Researcher: The target is a RusA-family endodeoxyribonuclease from Campylobacter: MKLVYVLRLENLTYNPVPYKRTTQRQKWVDKGYKKYLAFKELLRWQFKAQNKAEPRLSGRYHVSIVATYKDKTHGDTDNIAKGVNDALFSDDKLVSGDYDFRYGKFGGLEVKIYKVE

The starting nanobody is: QVQLQESGGGSVQAGGSLKLSCAASGRTLSRFIMGWFRQAPGQDREFVATIFQSGGTNYADSVKGRFTISRDNAKNTGYLQMNSLKPEDTAVYYCAALHLSDNPDELYDSYWGQGTQVTVSS

Computed backbone of the complex, before any changes:
Amino acid sequence: MKLVYVLRLENLTYNPVPYKRTTQRQKWVDKGYKKYLAFKELLRWQFKAQNKAEPRLSGRYHVSIVATYKDKTHGDTDNIAKGVNDALFSDDKLVSGDYDFRYGKFGGLEVKIYKVE
Amino acid sequence: QVQLQESGGGSVQAGGSLKLSCAASGRTLSRFIMGWFRQAPGQDREFVATIFQSGGTNYADSVKGRFTISRDNAKNTGYLQMNSLKPEDTAVYYCAALHLSDNPDELYDSYWGQGTQVTVSS
Repeated sequence: MKLVYVLRLENLTYNPVPYKRTTQRQKWVDKGYKKYLAFKELLRWQFKAQNKAEPRLSGRYHVSIVATYKDKTHGDTDNIAKGVNDALFSDDKLVSGDYDFRYGKFGGLEVKIYKVE
Repeated sequence: QVQLQESGGGSVQAGGSLKLSCAASGRTLSRFIMGWFRQAPGQDREFVATIFQSGGTNYADSVKGRFTISRDNAKNTGYLQMNSLKPEDTAVYYCAALHLSDNPDELYDSYWGQGTQVTVSS
């Protein structure tokens, strides 16, 4: 595996936001879904800024994720990886990964993307 | 809830300068992450610059050193100063704003302006 992209978010005043589904008819009123969409857009903005690449990766990758939570008020941690994959990949069927988390003074997210040969 | 209106676009010769504005109504921009994006005909929308709530900034490599993102909280307006313009900078420029916080009473949303045309002639 070869490391090809790194995305880092640091010093956030909020926790990383996990993937959330909603229905087409509830998109306007679902605060949790809107929060997820805003975080997804931040990931895509910063991926472009840090990697000079479009956040529509395709092919076989391994994604290593470390989330930093500023406090224990965060939601369920198991959907962070799904949210990252949804934000950065056009098709995540060929994407493997690992996920870990820690606590710190600020929210954060580190995403390392490895191309699998 | 928030309306974003770009202005300041136009035509300029290569080497020239333009300053784009993004005026917000409805909510205070200082609580948002702001960004500028651009799209040339037949191409995907390209990231240009970001300014965080803290004032930290990031730029696309193609504009670094030539463009400066800023904002004036008293006027509720974001800016993109574009210097040393090149024909490759020709595009529709969009401003965008993202709101994120842990406060459950705040509105979490993203907003986009309608775009302003910048044309750089050789």

How does it sit?

Modeller: Structures and binding verdicts alike come from a modelled interface, not from measurement. Numbering is sequential along each chain, without an antibody scheme.

The binder lies along a helical face. Its I33, F37, A96 and L98 gather around target W45, while its L100 rests against target Y14, A38, F39 and L42. In CDR3, D102 touches target Y14, hydrogen-bonds to the N15 backbone and forms a salt bridge with K70, though target D71 is close. Binder D61 and D109 pair with target K52 and K34. This design is our first template, the best so far, against which a mutant is compared.

Researcher: What does F52S+L107I do?

Modeller: It is predicted to destabilize the complex. F52 in CDR2 lies against target L42 and Q46, whereas L107 in CDR3 only grazes target K31. Losing the aromatic ring may be the larger cost, but the mutant cannot be placed reliably.

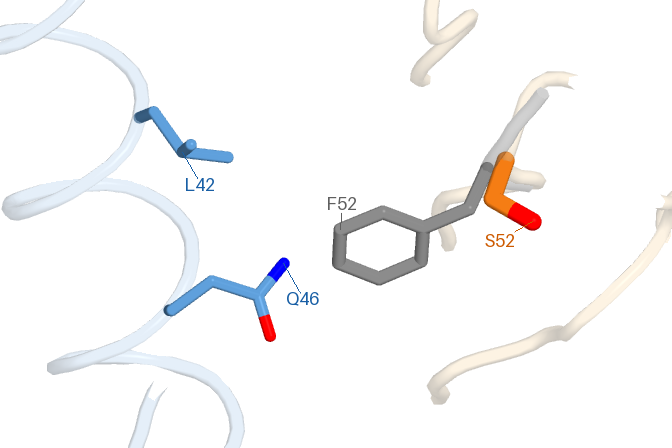
F52S overlaid on the template's pose near target L42 and Q46, with the old side chain gray, the new orange and target residues blue. The close-ups each come from a single predicted structure, whose polar contacts are dashed; the text counts only contacts that most of the models share.

Researcher: And S101K+Y108F, both in CDR3?

Modeller: That is a far poorer predicted binder. Binder S101 brushes target Y14 and K35, and binder Y108 leans on that same lysine. The new contacts are uncertain, but an added positive charge there could be repelled.

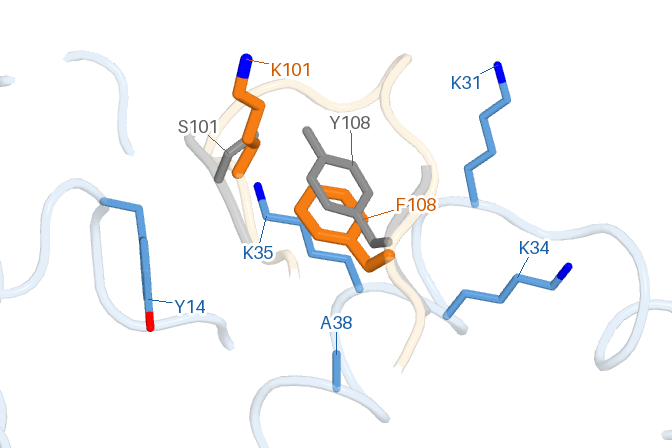
S101K+Y108F with target Y14, K31, K34, K35 and A38.

Researcher: What about D102G+Y108F?

Modeller: The pair is predicted to destabilize the complex greatly. Glycine has no side chain to reach target N15 or K70, and phenylalanine drops the tyrosine hydroxyl. I suspect the missing carboxylate, though no dependable pose shows this.

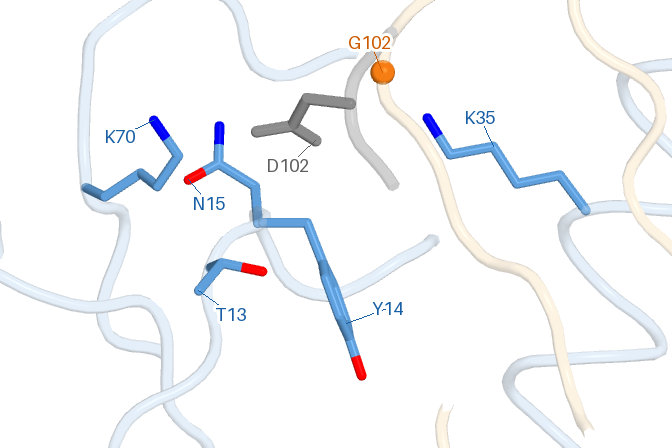
D102G beside target Y14, N15 and K70.

Researcher: How does A96M+L100P fare?

Modeller: Predicted binding is far poorer, and the geometry is unresolved. Both sites are in CDR3. Methionine might crowd target W45 where alanine fits, while proline restricts the backbone and could give up leucine's hydrophobic contacts.

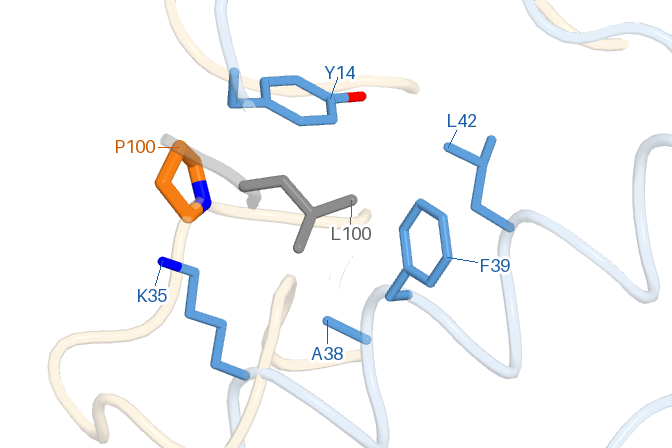
L100P superimposed on the template's pose, with target Y14, A38, F39 and L42.

Researcher: And Y108D+D109I?

Modeller: This mutant is a poorer predicted binder. It removes both the ring against target K35 and the acid paired with target K34. Its placement is unclear, but an acid one position earlier apparently does not compensate.

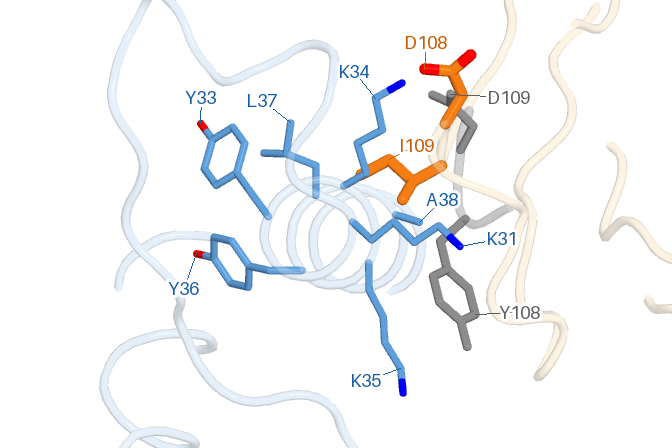
Y108D+D109I laid onto the template's pose near target K34, K35 and A38.

Researcher: What happens with Q53L+D102Q?

Modeller: Strong destabilization is predicted. Q53 in CDR2 hardly reaches target Y14, whereas binder D102 is closely engaged. Glutamine at 102 can hydrogen-bond but cannot form the salt bridge to target K70, a plausible cost that the uncertain pose cannot confirm.

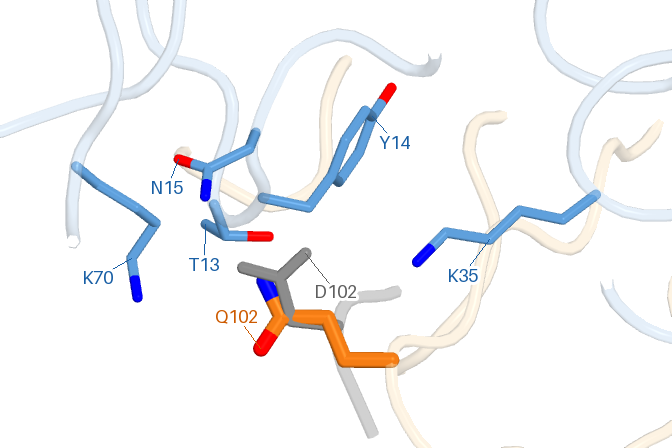
D102Q with target Y14, N15 and K70.

Researcher: Take I33T+M34Y+L98Y+D102L.

Modeller: It is a much poorer predicted binder, with no trustworthy pose. In CDR1, I33 contacts target L42 and W45, and M34 skims the latter. Threonine at 33 and tyrosine at 98 could disturb that hydrophobic patch, while leucine at 102 forfeits the polar side-chain bonds. Their effects cannot be separated.

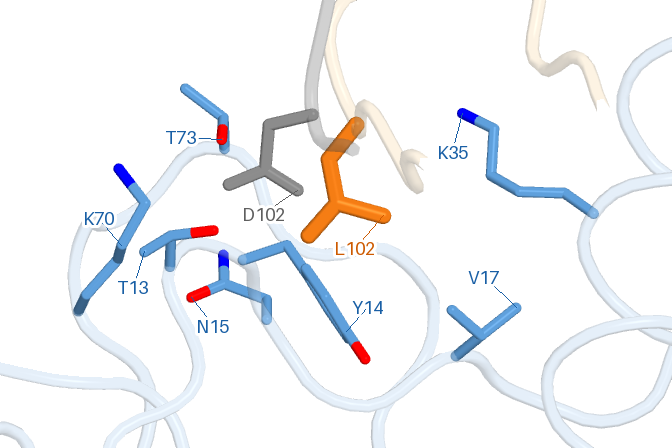
D102L among target Y14, N15, V17 and K70.

Researcher: And G35V+L98Y+S101V+D102T?

Modeller: These are predicted to destabilize the complex severely. Binder G35, in CDR1, and L98 both border target W45, so larger residues may crowd it. Threonine at 102 also lacks the charge that suits target K70. These are inferences from the template, since the mutant's arrangement is uncertain.

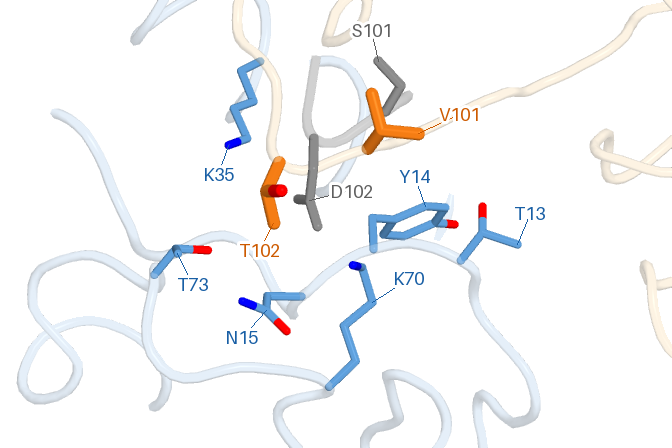
S101V+D102T near target Y14, N15, K35 and K70.

Researcher: What of L98F+D102Q+Y108F+D109K?

Modeller: It comes out as a far poorer predicted binder. No reliable structure emerges, but CDR3 loses the acids that pair with target K70 and K34, and its new lysine may repel the latter.

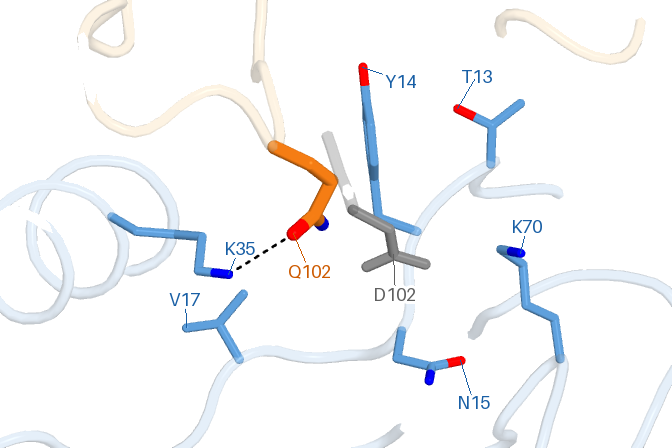
D102Q alongside target Y14, N15, K35 and K70.

Researcher: How about S101F+P104Q?

Modeller: A large destabilization is predicted. Binder S101 only brushes the target, as does P104 near target K31, so the old contacts explain little and the new ones are unknown. Phenylalanine's bulk or a changed CDR3 shape might be responsible.

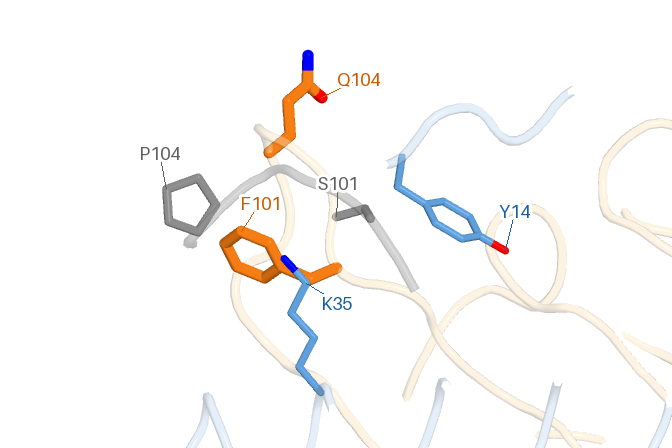
S101F+P104Q overlaid on the template's pose beside target Y14 and K35.

Researcher: And A97V+L98M+L100Y+Y108E?

Modeller: Predicted binding is much poorer. Binder A97 scarcely meets target W45, but L98, L100 and Y108 supply much of CDR3's packing along the helix. Changing them together probably spoils the fit, although the resulting contacts cannot be assigned.

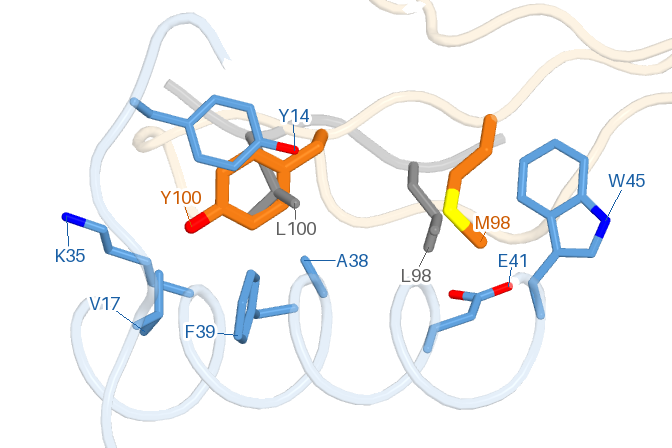
L98M+L100Y with target Y14, A38, F39, E41 and W45.

Researcher: What does I33L+G35I+N58A+L100H give?

Modeller: It is predicted to destabilize the complex substantially, and its pose is doubtful. Alanine cannot keep the hydrogen bond from CDR2's N58 to target Q46, histidine brings polarity to a hydrophobic site, and the CDR1 replacements reshape the surface facing target W45. Any could contribute.

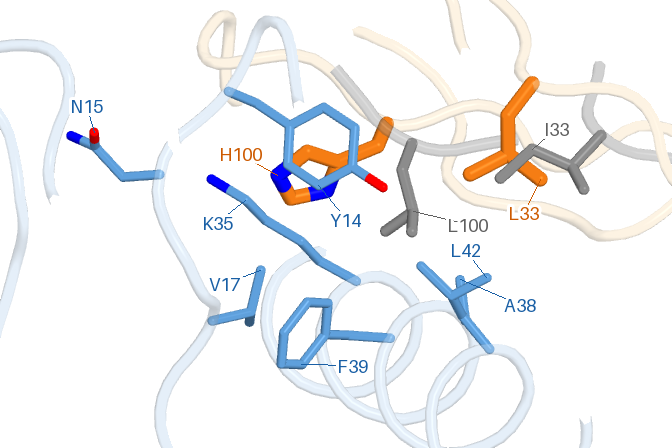
I33L+L100H near target Y14, A38, F39 and L42.

Researcher: And L100F+Y108L?

Modeller: That is a poorer predicted binder. Binder F100 keeps target Y14, A38 and F39, adds V17 and K35, and loses L42. Binder L108 touches target K34 and A38 as well as K35. Binder D102 also gains a backbone hydrogen bond to target K35 and is no longer close to D71. These mostly attractive changes do not explain the outcome: more contacts need not mean a better fit.

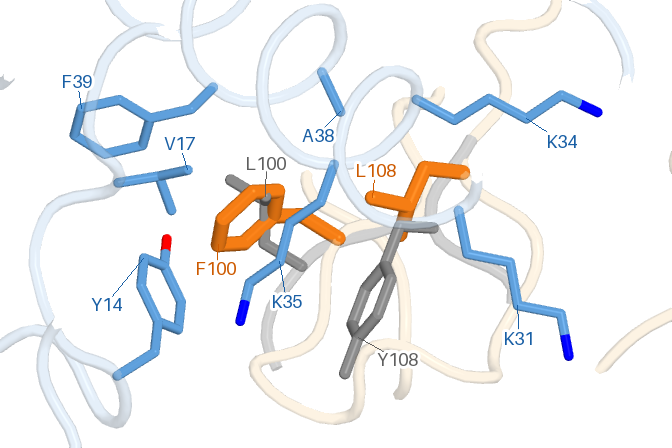
L100F+Y108L against target Y14, V17, K34, K35, A38 and F39.

Researcher: What about S101N+Y108F?

Modeller: It is predicted to destabilize the complex, though less than S101K+Y108F. Neither has a dependable pose, but they differ only at binder position 101. Lysine is therefore the less tolerated there, consistent with repulsion from target K35.

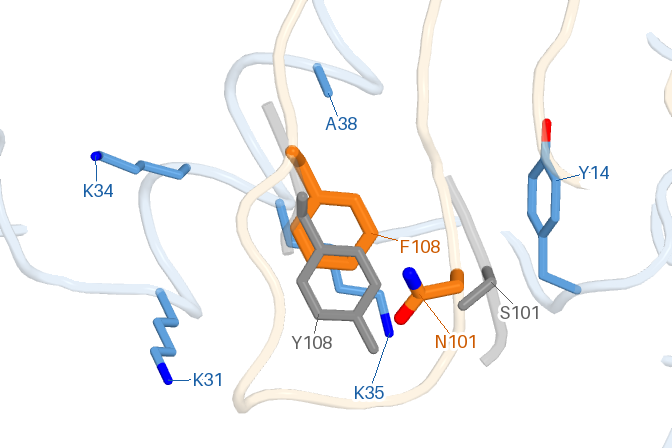
S101N+Y108F beside target Y14, K34, K35 and A38.

Researcher: How does Q53E+S54T, in CDR2, fare?

Modeller: It is a better predicted binder and becomes the template. Where glutamine grazes target Y14, glutamate hydrogen-bonds to target T13. Binder T54 lightly meets target N11 and T13, whereas serine has no steady partner. Binder S110 loses its hydrogen bond to target E41. The new hold on the target loop may outweigh that loss, but neither replacement is tested alone.

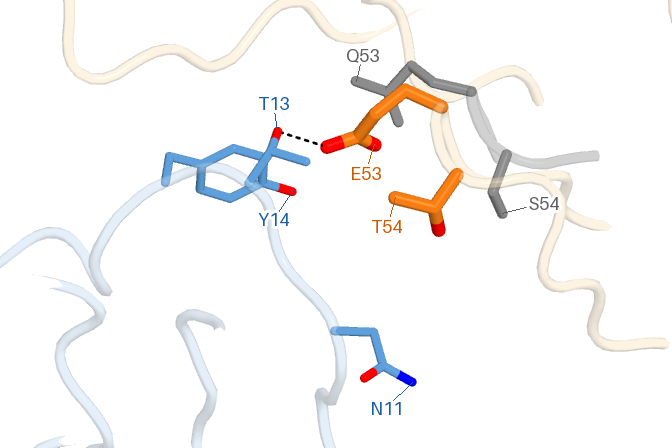
Q53E+S54T with target N11, T13 and Y14.

Researcher: On that template, what does H99Y+L100M+P104D+S110T do?

Modeller: It is predicted to stabilize the complex, and all four replacements join the template. Binder D104 trades proline's glancing contact with target K31 for a salt bridge with K35. Flexible M100 keeps target Y14, A38 and F39, though not L42. Binder Y99, like histidine, only skims target A38, and T110 now brushes target E41 and W45. Elsewhere, binder D102 gains a backbone hydrogen bond to target K35, and binder Y108 reaches target A38. The added charge pair is a plausible reason, but the credit belongs to the group.

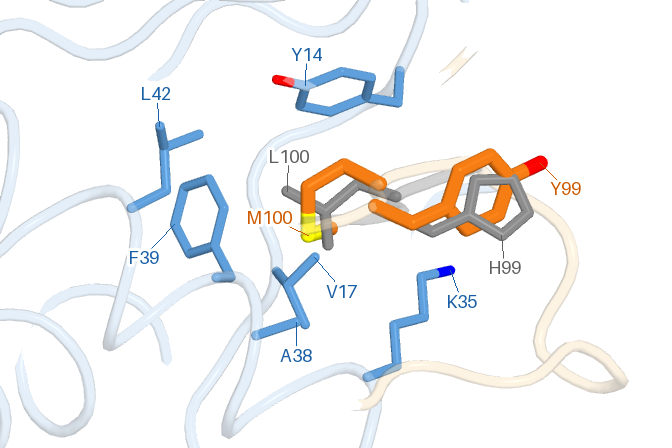
H99Y+L100M near target Y14, A38, F39 and L42.

Researcher: And I33P+F52I+L98I+D102R?

Modeller: This is a far poorer predicted binder, so the template stays. Binder I33, F52 and L98 all touch target L42, and all change shape. Arginine at 102 reverses the charge near target K70 and K35. Lost packing and repulsion are both plausible, with no reliable pose to decide between them.

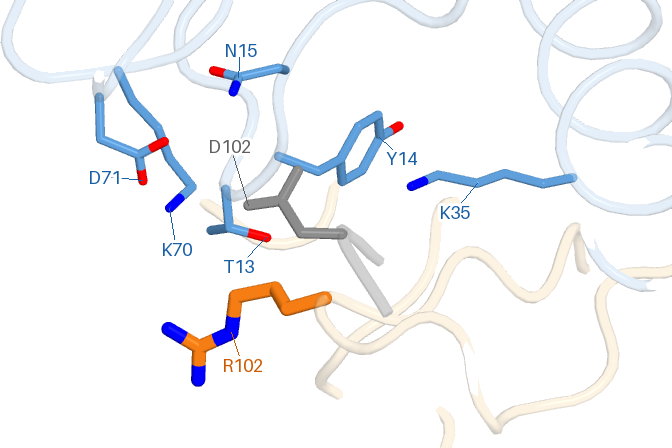
D102R among target N15, K35, K70 and D71.

Researcher: Which design is best overall?

Modeller: The one carrying Q53E+S54T+H99Y+L100M+P104D+S110T. It is a far better predicted binder than the start, with moderate confidence in its modelled interface: QVQLQESGGGSVQAGGSLKLSCAASGRTLSRFIMGWFRQAPGQDREFVATIFETGGTNYADSVKGRFTISRDNAKNTGYLQMNSLKPEDTAVYYCAALYMSDNDDELYDTYWGQGTQVTVSS

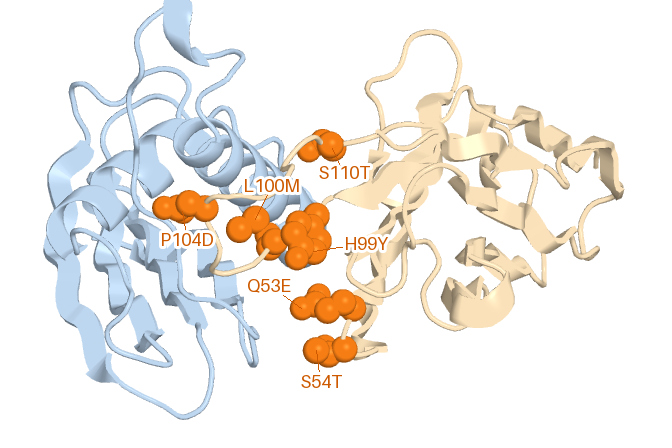
The final complex, with the target pale blue, the binder pale orange and side chains differing from the start as orange spheres.

Researcher: What does this target want from a binder?

Modeller: The predictions favor a hydrophobic centre bordered by acids. Binder I33, F37, F52, A96 and L98 cover target L42 and W45, while framework F47 covers target K48 and A49. Binder position 100 appears to suit leucine or methionine against target Y14, A38 and F39, and tyrosine at binder 108 lies along target K34, K35 and A38.

Around them, binder D61, D102, D104, D105 and D109 pair with target K52, K70, K35, K31 and K34, respectively. Hydrogen bonds link binder E53 to target T13, and binder T50 and N58 to target Q46.

In the binder, the predictions argue against replacing D102, adding positive charge near the target's lysines, putting rings at 100 or adding bulk at 35, 96 and 98. Every mutant combines replacements, so these preferences are patterns across designs more than proven effects of single residues.